Nanobody design against an actinomycete NIPSNAP domain protein

The surface that the starting nanobody covers is a largely helical patch on a NIPSNAP domain-containing protein from Actinomycetota, where small nonpolar side chains sit among charged and polar ones. The structures and binding effects described here are all computed, and none has been measured in an experiment.

Target sequence, possibly one domain of the full protein: MATVQLRRYELVPDELDAFVAWFPRIVPVREKYGFRVLFAYLDREQNQFVWAVAHDGDFEAALEVYNASPERAAVFADQPKRVAEMHLSYVEPLVG

Starting nanobody: QVQLVESGGGLVQAGGSLRLSCAASGFITNRYVVHWYRQAPGKEREWVAAIGSSGSTTHYADSVKGRFTISRDNAKNTVYLQMNSLKPEDTAVYYCNVEEFTDGDLYYNYWGQGTQVTVSA

Here is the predicted structure of the unmutated complex.
């Protein structure tokens, strides 16, 4: 059974366009480490970014491996802070 | 304010060993990942090893696998890099890099000032 984590970010003011340009670089790294990116939506009016990742195994173990990975480190290298607040939760899919 | 201090570098003959330490001073949460990087003169900074927040997950560059071991002591906020079977090509300044992950809080990335490792033939 897949575990789904919903990720909702409040972005740093004036960093929205740069974040959007950068974010796609994360997707293949997530996939390499066993995650599927279910969706990623930008809310320009509220300056928010909402996305979800799924994993079929032990989500927390996979997350620890991913967070420590050199590929992730390379994507985040030299990037300024662009997320002001981060709200994460495990969610149940209702449709799909 | 978090500061990172690397120590343990020095001069060693090829085949020898050194243990590097990366100690965090100041307040840091319990969810952080530590990477070691190195940079030789005239070369780009190279990733070496990483250890996850629990200490159970480790990653190594191919060039150091089997020779280097990364470990952590979370009670001391210190990460170690045990470097065995050292070669002249391991000569570099070694830097620790800490990535702090906090739920609902700011994401932080910290660098130490580096410690020199010199391996003589």
């Amino acid at each position: 059974m897949a575990t789904v984590q919903l990720r909702r970010y409040e972005l740093v003011p004036d960093e929205l366009d740069a974040f959007v340009a950068w974010f796609p670089r994360i997707v293949p790294v997530r996939e390499k480490y066993g995650f599927r990116v279910l969706f990623a939506y930008l809310d320009r009016e509220q300056n928010q970014f909402v996305w979800a990742v799924a994993h079929d195994g032990d989500f927390e173990a996979a997350l620890e491996v991913y967070n420590a990975s050199p590929e992730r480190a390379a994507v985040f290298a030299d990037q300024p802070k662009r997320v002001a607040e981060m709200h994460l939760s495990y969610v149940e899919p209702l449709v799909g | 304010q978090v500061q990172l201090v690397e120590s343990g570098g020095g001069l060693v003959q090829a085949g020898g060993s050194l243990r590097l330490s990366c100690a965090a001073s100041g307040f840091i949460t319990n969810r952080y990942v530590v990477h070691w990087y190195r940079q030789a003169p005239g070369k780009e900074r190279e990733w070496v090893a990483a250890i996850g927040s629990s200490g159970s997950t480790t990653h190594y560059a191919d060039s150091v696998k089997g020779r280097f071991t990364i470990s952590r002591d979370n009670a001391k906020n210190t990460v170690y890099l045990q470097m065995n079977s050292l070669k002249p090509e391991d000569t570099a300044v070694y830097y620790c890099n800490v990535e702090e992950f906090t739920d609902g809080d700011l994401y932080y990335n910290y660098w130490g000032q580096g410690t020199q490792v010199t391996v003589s033939a």

Residues are numbered sequentially along each chain, with no antibody numbering scheme. At the outset, the binder's CDR2 lies along target E64 and V65. Binder S54 hydrogen-bonds to E64, T57 rests against both residues, and H59 bonds to the V65 backbone while covering A68, S69 and P70. In CDR1, V33 meets target N67 and A68, and H35 meets A73, while framework W47 sits on P70. In CDR3, E99 forms a salt bridge with target R72, F101 lies against N67 and R72, and Y107 touches F76.

Every swap is made in the binder. Each candidate is built from and compared with the template, meaning the best design so far, which at first is the starting nanobody.

1. S53->N + T57->R underperforms the template by a wide margin in silico. In the template, these CDR2 residues face the target helix, S53 grazing E64 and T57 resting on E64 and V65. The candidate has no reliable modelled pose, so its contacts cannot be read. A long, charged arginine may fit poorly where a compact threonine sat, but the effects of the two swaps cannot be separated.

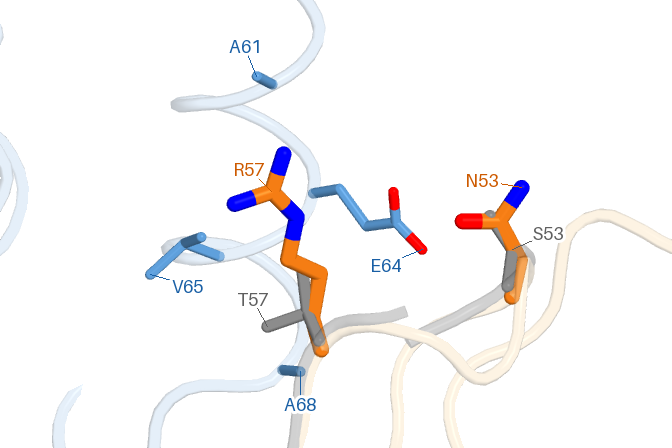
T57->R and S53->N near target A61, E64, V65 and A68, with old side chains in gray, new ones in orange and target residues in blue. Only one of the repeated predictions is pictured each time, with dashes for its possible hydrogen bonds; a bond that most other predictions lack is treated as absent in the text.

2. With S53->R + F101->G, predicted binding is far weaker, and again no trustworthy pose emerges. Glycine removes the CDR3 ring that lay against target N67 and R72 and makes the loop more flexible, while arginine adds bulk and charge beside E64. Either could unsettle the complex, and the template stays.

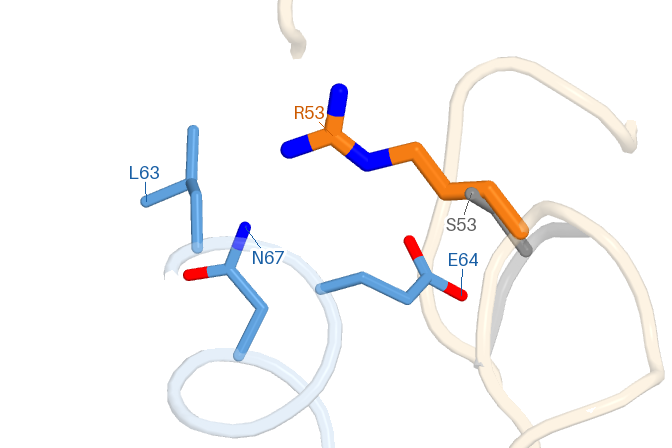
S53->R beside target L63, E64 and N67.

3. S53->K underperforms in silico. A lysine near target E64 might be expected to form a salt bridge, but it only brushes the glutamate, as the serine did. Elsewhere, binder H35 loses contact with target A73. The likely lesson is that a nearby opposite charge is of little use unless the geometry lets the two groups pair.

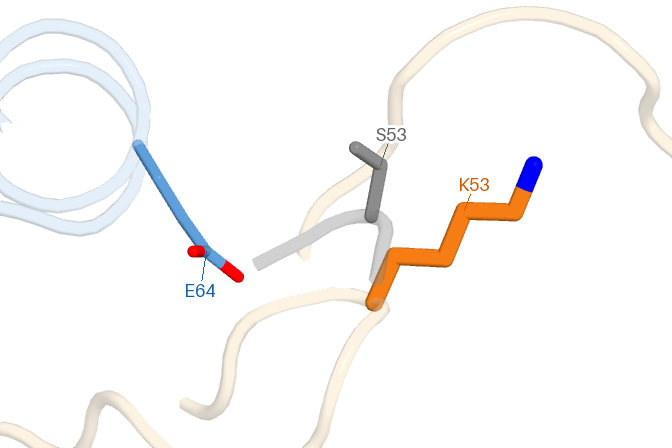
S53->K next to target E64.

4. V33->T + S56->T gives weaker predicted binding. Threonine has nearly the shape of valine but trades a methyl for a hydroxyl, and here CDR1 position 33 keeps target A68 while losing N67. In CDR2, T56 stays as marginal to E64 as the serine was. Binder S53 gains a backbone hydrogen bond to E64, and H35 leaves A73. Added polarity against the small, nonpolar A68 may be the cost, though neither swap is tested alone.

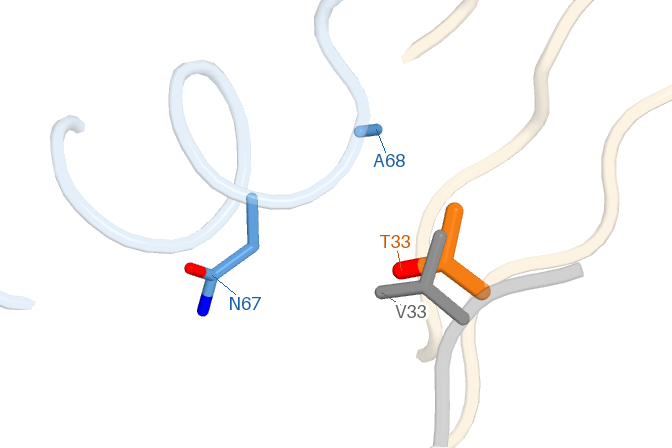
V33->T against target N67 and A68.

5. S53->R, now on its own, underperforms the template in silico. Like lysine, arginine only skims target E64, and binder H35 again comes away from A73. Neither long cation finds a salt bridge from this position. The decline is smaller than in candidate 2, which suggests that removing the F101 ring added to the damage there.

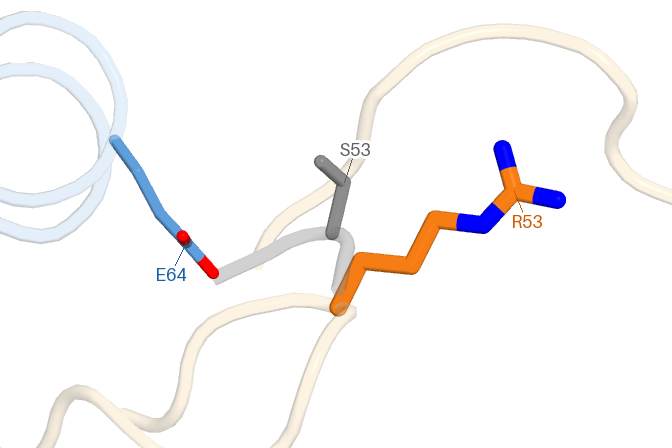
S53->R alone, with target E64.

6. For G52->R + T57->I, predicted binding is much weaker. No dependable pose is obtained, so any explanation has to come from the template. There, CDR2 residue G52 lies just within reach of target E64 and A68, and an arginine may have no room between the loop and the helix. Isoleucine is a milder change to the residue resting on E64 and V65, but its share of the loss is unknown.

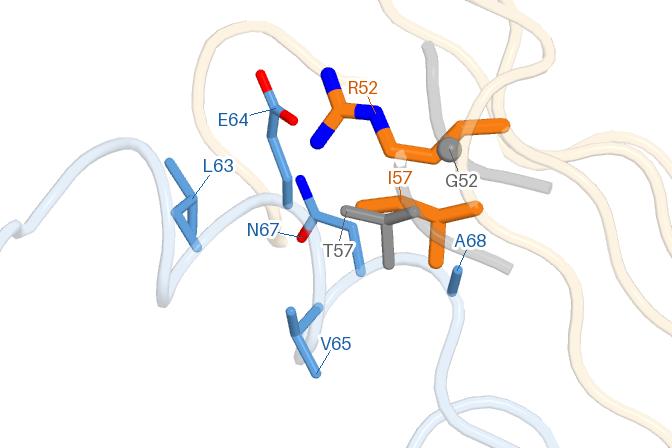
T57->I and G52->R along target L63, E64, V65, N67 and A68.

7. F101->S underperforms in silico. The phenylalanine lay against target N67 and R72, whereas serine scarcely reaches N67 and loses R72. Binder H35 also parts from A73. Because this swap is isolated, it is good evidence that the ring is useful, probably as a broad surface for the flat ends of the asparagine and arginine side chains. The starting design remains the template.

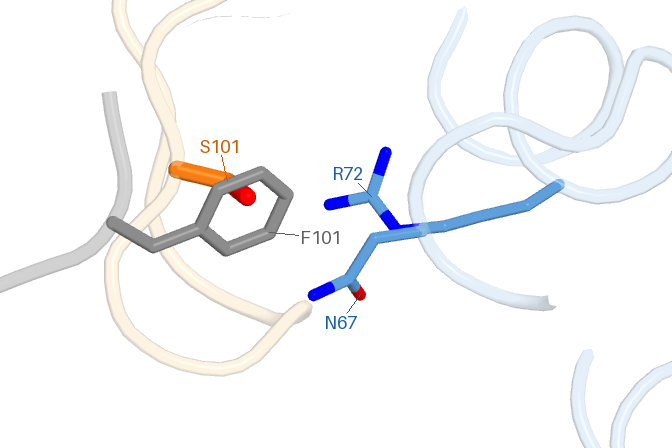
F101->S opposite target N67 and R72.

8. R31->Y leaves predicted binding essentially unchanged. The CDR1 arginine made only glancing contact with target E60, and the tyrosine makes similarly slight contact with N67, while binder V33 loses its hold on N67. Position 31 appears to lie at the rim, where neither side chain does much. The swap is not kept.

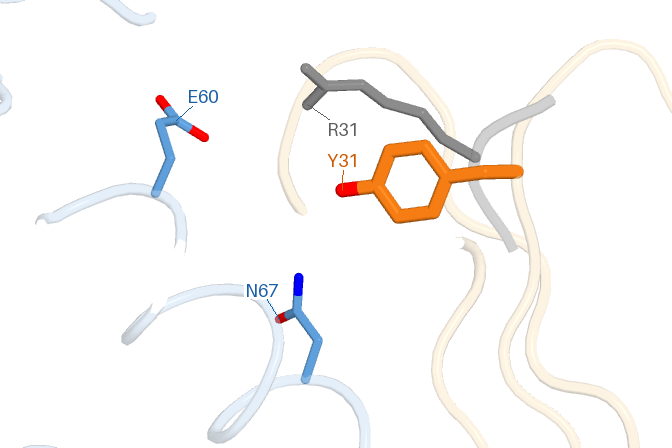
R31->Y with target E60 and N67.

9. Y107->T outperforms the template in silico. The CDR3 tyrosine rested on target F76, and the smaller threonine gives that up for a faint contact with R72. Elsewhere, binder S53 gains a backbone hydrogen bond to E64, and binder H59 settles against target Y33. Removing the large ring may let the rest of the binder seat better. Binder H35 loses A73 here too, so that loss is a poor explanation for the earlier declines. This candidate becomes the template.

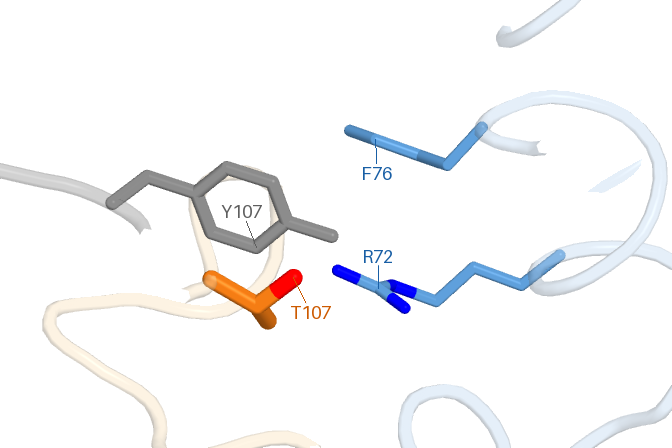
Y107->T near target R72 and F76.

10. With T57->V + D103->R + Y108->D, predicted binding is stronger. In the current template T57 rests only on target V65, whereas valine covers E64 as well, its nonpolar branch plausibly suiting V65 and the carbon stem of the glutamate. In CDR3, D108 forms a salt bridge with target K81 where the tyrosine had no lasting contact, and T107 gains a backbone hydrogen bond to the same lysine. Position 103 has no stable partner before or after. Binder V33 loses N67, and S53 loses its backbone bond to E64. No single swap can take the credit, and all three enter the template.

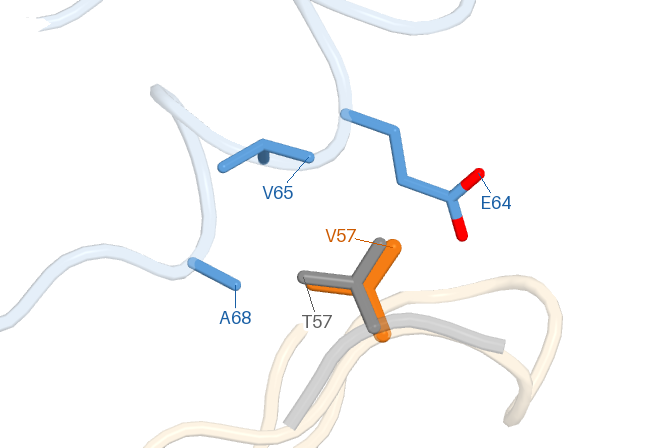
T57->V against target E64, V65 and A68.

11. V33->T + D105->K + L106->P underperforms heavily in silico. In the template, the CDR3 tip reaches a target strand, with D105 on L88 and L106 on V83 and M86. Both replacements merely graze M86. The binder shifts on the helical patch as well: T33 adds N67, and H35 and framework Y37 gain hydrogen bonds to the target backbone, but H59 loses its bond to V65 and its contact with S69, and F101 leaves R72. The new contacts apparently do not make up for those lost, and the template stands.

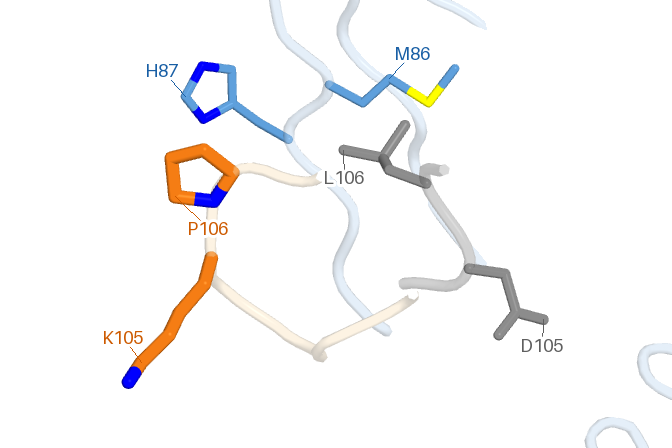
L106->P and D105->K near target M86 and H87, with the old binder overlaid on the new pose.

12. D105->K alone makes predicted binding far weaker. The lysine lies on target M86, whereas the aspartate lay on L88. Its neighbours are dislodged too: binder L106 loses V83 and M86, and T107 loses its backbone bond to K81, although V33 regains N67. Target R7 is close by, so reversing the charge may repel the loop from the strands. This swap could by itself account for a decline as large as that of candidate 11.

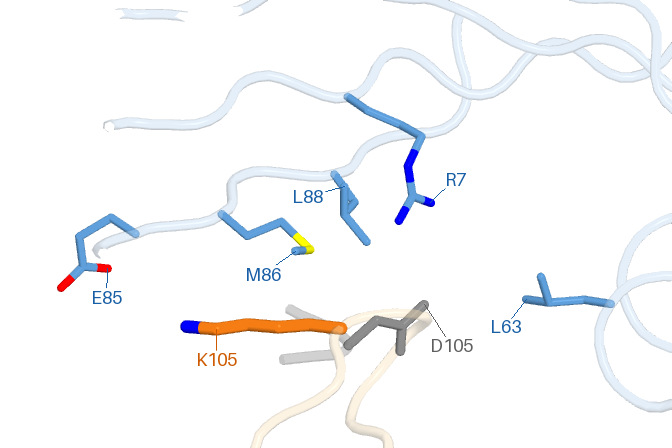
D105->K among target R7, L63, E85, M86 and L88.

13. V33->T + G104->H + L106->P falls far short of the template in silico. Position 33 stays on target A68, and H104 only skirts M86, H87 and L88, much as the glycine skirted M86 and L88. P106 has no stable contact in place of leucine's packing on V83 and M86. Binder D105 loses L88 and T107 loses K81, while A50 gains A68 and S53 bonds to E64 through its backbone. Replacing a flexible glycine and adding a rigid proline probably reshapes the CDR3 tip, but the blame cannot be apportioned.

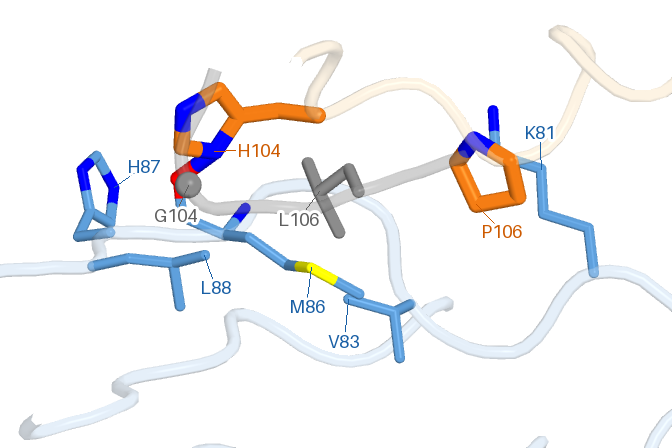
L106->P and G104->H near target K81, V83, M86, H87 and L88, with the old binder superimposed on the new pose.

14. S53->P weakens predicted binding. Proline makes fuller contact with target E64 than serine does, but the CDR3 tip slips: binder D105 moves from L88 to M86, and L106 loses V83 and M86. Proline restricts the backbone and lacks an amide hydrogen, so it may alter how CDR2 seats the binder. The local contacts do not explain the distant losses, and the template is unchanged.

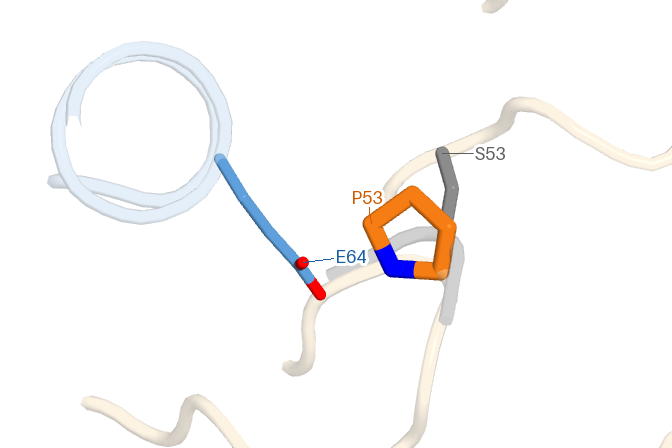
S53->P beside target E64.

15. S53->Y + D108->N outperforms the template in silico. Where serine grazed target E64, tyrosine lies against it, makes a backbone hydrogen bond to it and also hydrogen-bonds to N67. A flat ring with a polar tip seems to use this site in a way that lysine, arginine and proline do not. N108 gives up the salt bridge with target K81, and T107 loses its bond there, so those contacts appear dispensable. The new contacts point to tyrosine as the source of the gain, though it is not tested alone. Both swaps are carried forward.

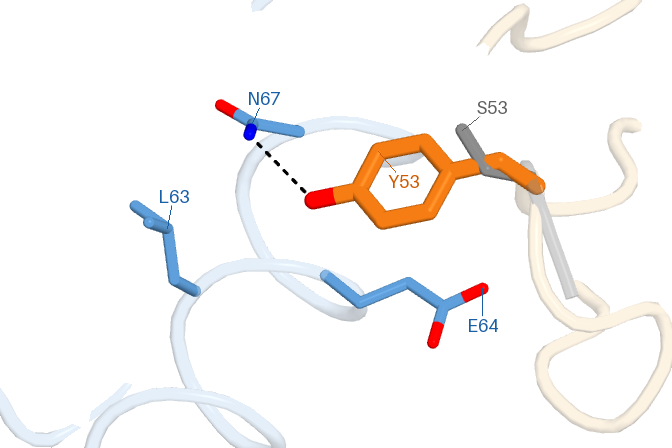
S53->Y with target L63, E64 and N67.

16. With Y53->P + G104->R + L106->P, predicted binding is much weaker. P53 still touches target E64 but lacks the hydrogen bonds to E64 and N67. R104 hardly reaches M86, and P106 lands on K81, A84 and E85 in place of leucine's V83 and M86. Binder D105 loses the salt bridge it makes with target R7 in the template, and H59 loses target Y33, while V33 regains N67. Both the helix and strand contacts suffer, so several swaps may contribute. None is kept.

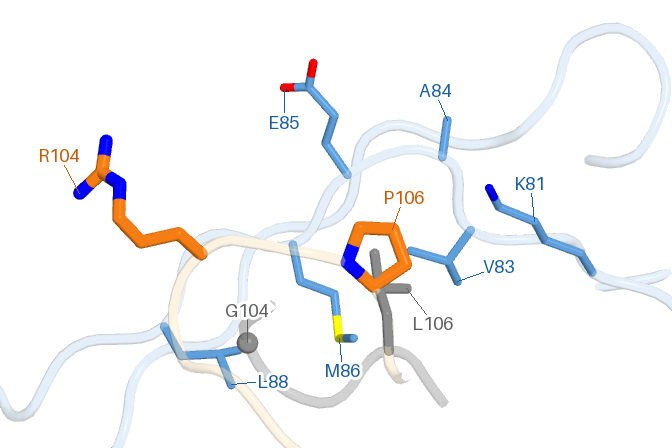
L106->P and G104->R near target K81, V83, A84, E85, M86 and L88.

The best design overall is candidate 15, which differs from the start by S53->Y + T57->V + D103->R + Y107->T + Y108->N. It far outperforms the starting nanobody in silico, and its interface is predicted with confidence.

Final nanobody: QVQLVESGGGLVQAGGSLRLSCAASGFITNRYVVHWYRQAPGKEREWVAAIGYSGSVTHYADSVKGRFTISRDNAKNTVYLQMNSLKPEDTAVYYCNVEEFTRGDLTNNYWGQGTQVTVSA

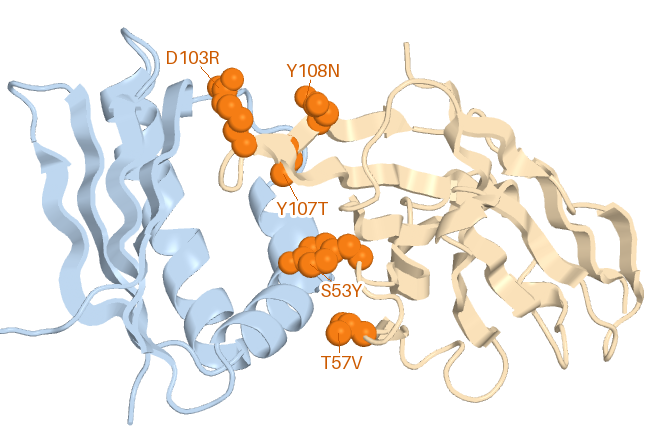
The whole final complex, with the target in pale blue, the binder in pale orange and the side chains that differ from the start as orange spheres.

The predictions favor a binder that holds both the helical patch and the neighbouring strands. On the helices, they favor tyrosine at binder position 53 for target E64 and N67, serine at 54 to hydrogen-bond with E64, and a compact valine at 57 for E64 and V65. Binder F101 supplies a ring against N67 and R72, and E99 pairs with R72. Binder V33 on A68, W47 on P70 and H59 across target Y33, V65, A68, S69 and P70 complete this face, although W47, S54, H59 and E99 are never varied. On the strands, the predictions favor an acidic residue at 105 to pair with target R7 and rest on L88, and a nonpolar leucine at 106 for V83 and M86. Threonine is preferred to tyrosine at 107, and a salt bridge to target K81 seems optional.

The clearest things to avoid are lysine at binder position 105, lysine, arginine or proline at 53, and a small residue at 101. Arginine at 52 or 57, threonine at 33, bulky residues at 104 and proline at 106 occur only in combinations with weaker predicted binding, so they are suspect, though their separate effects are unknown.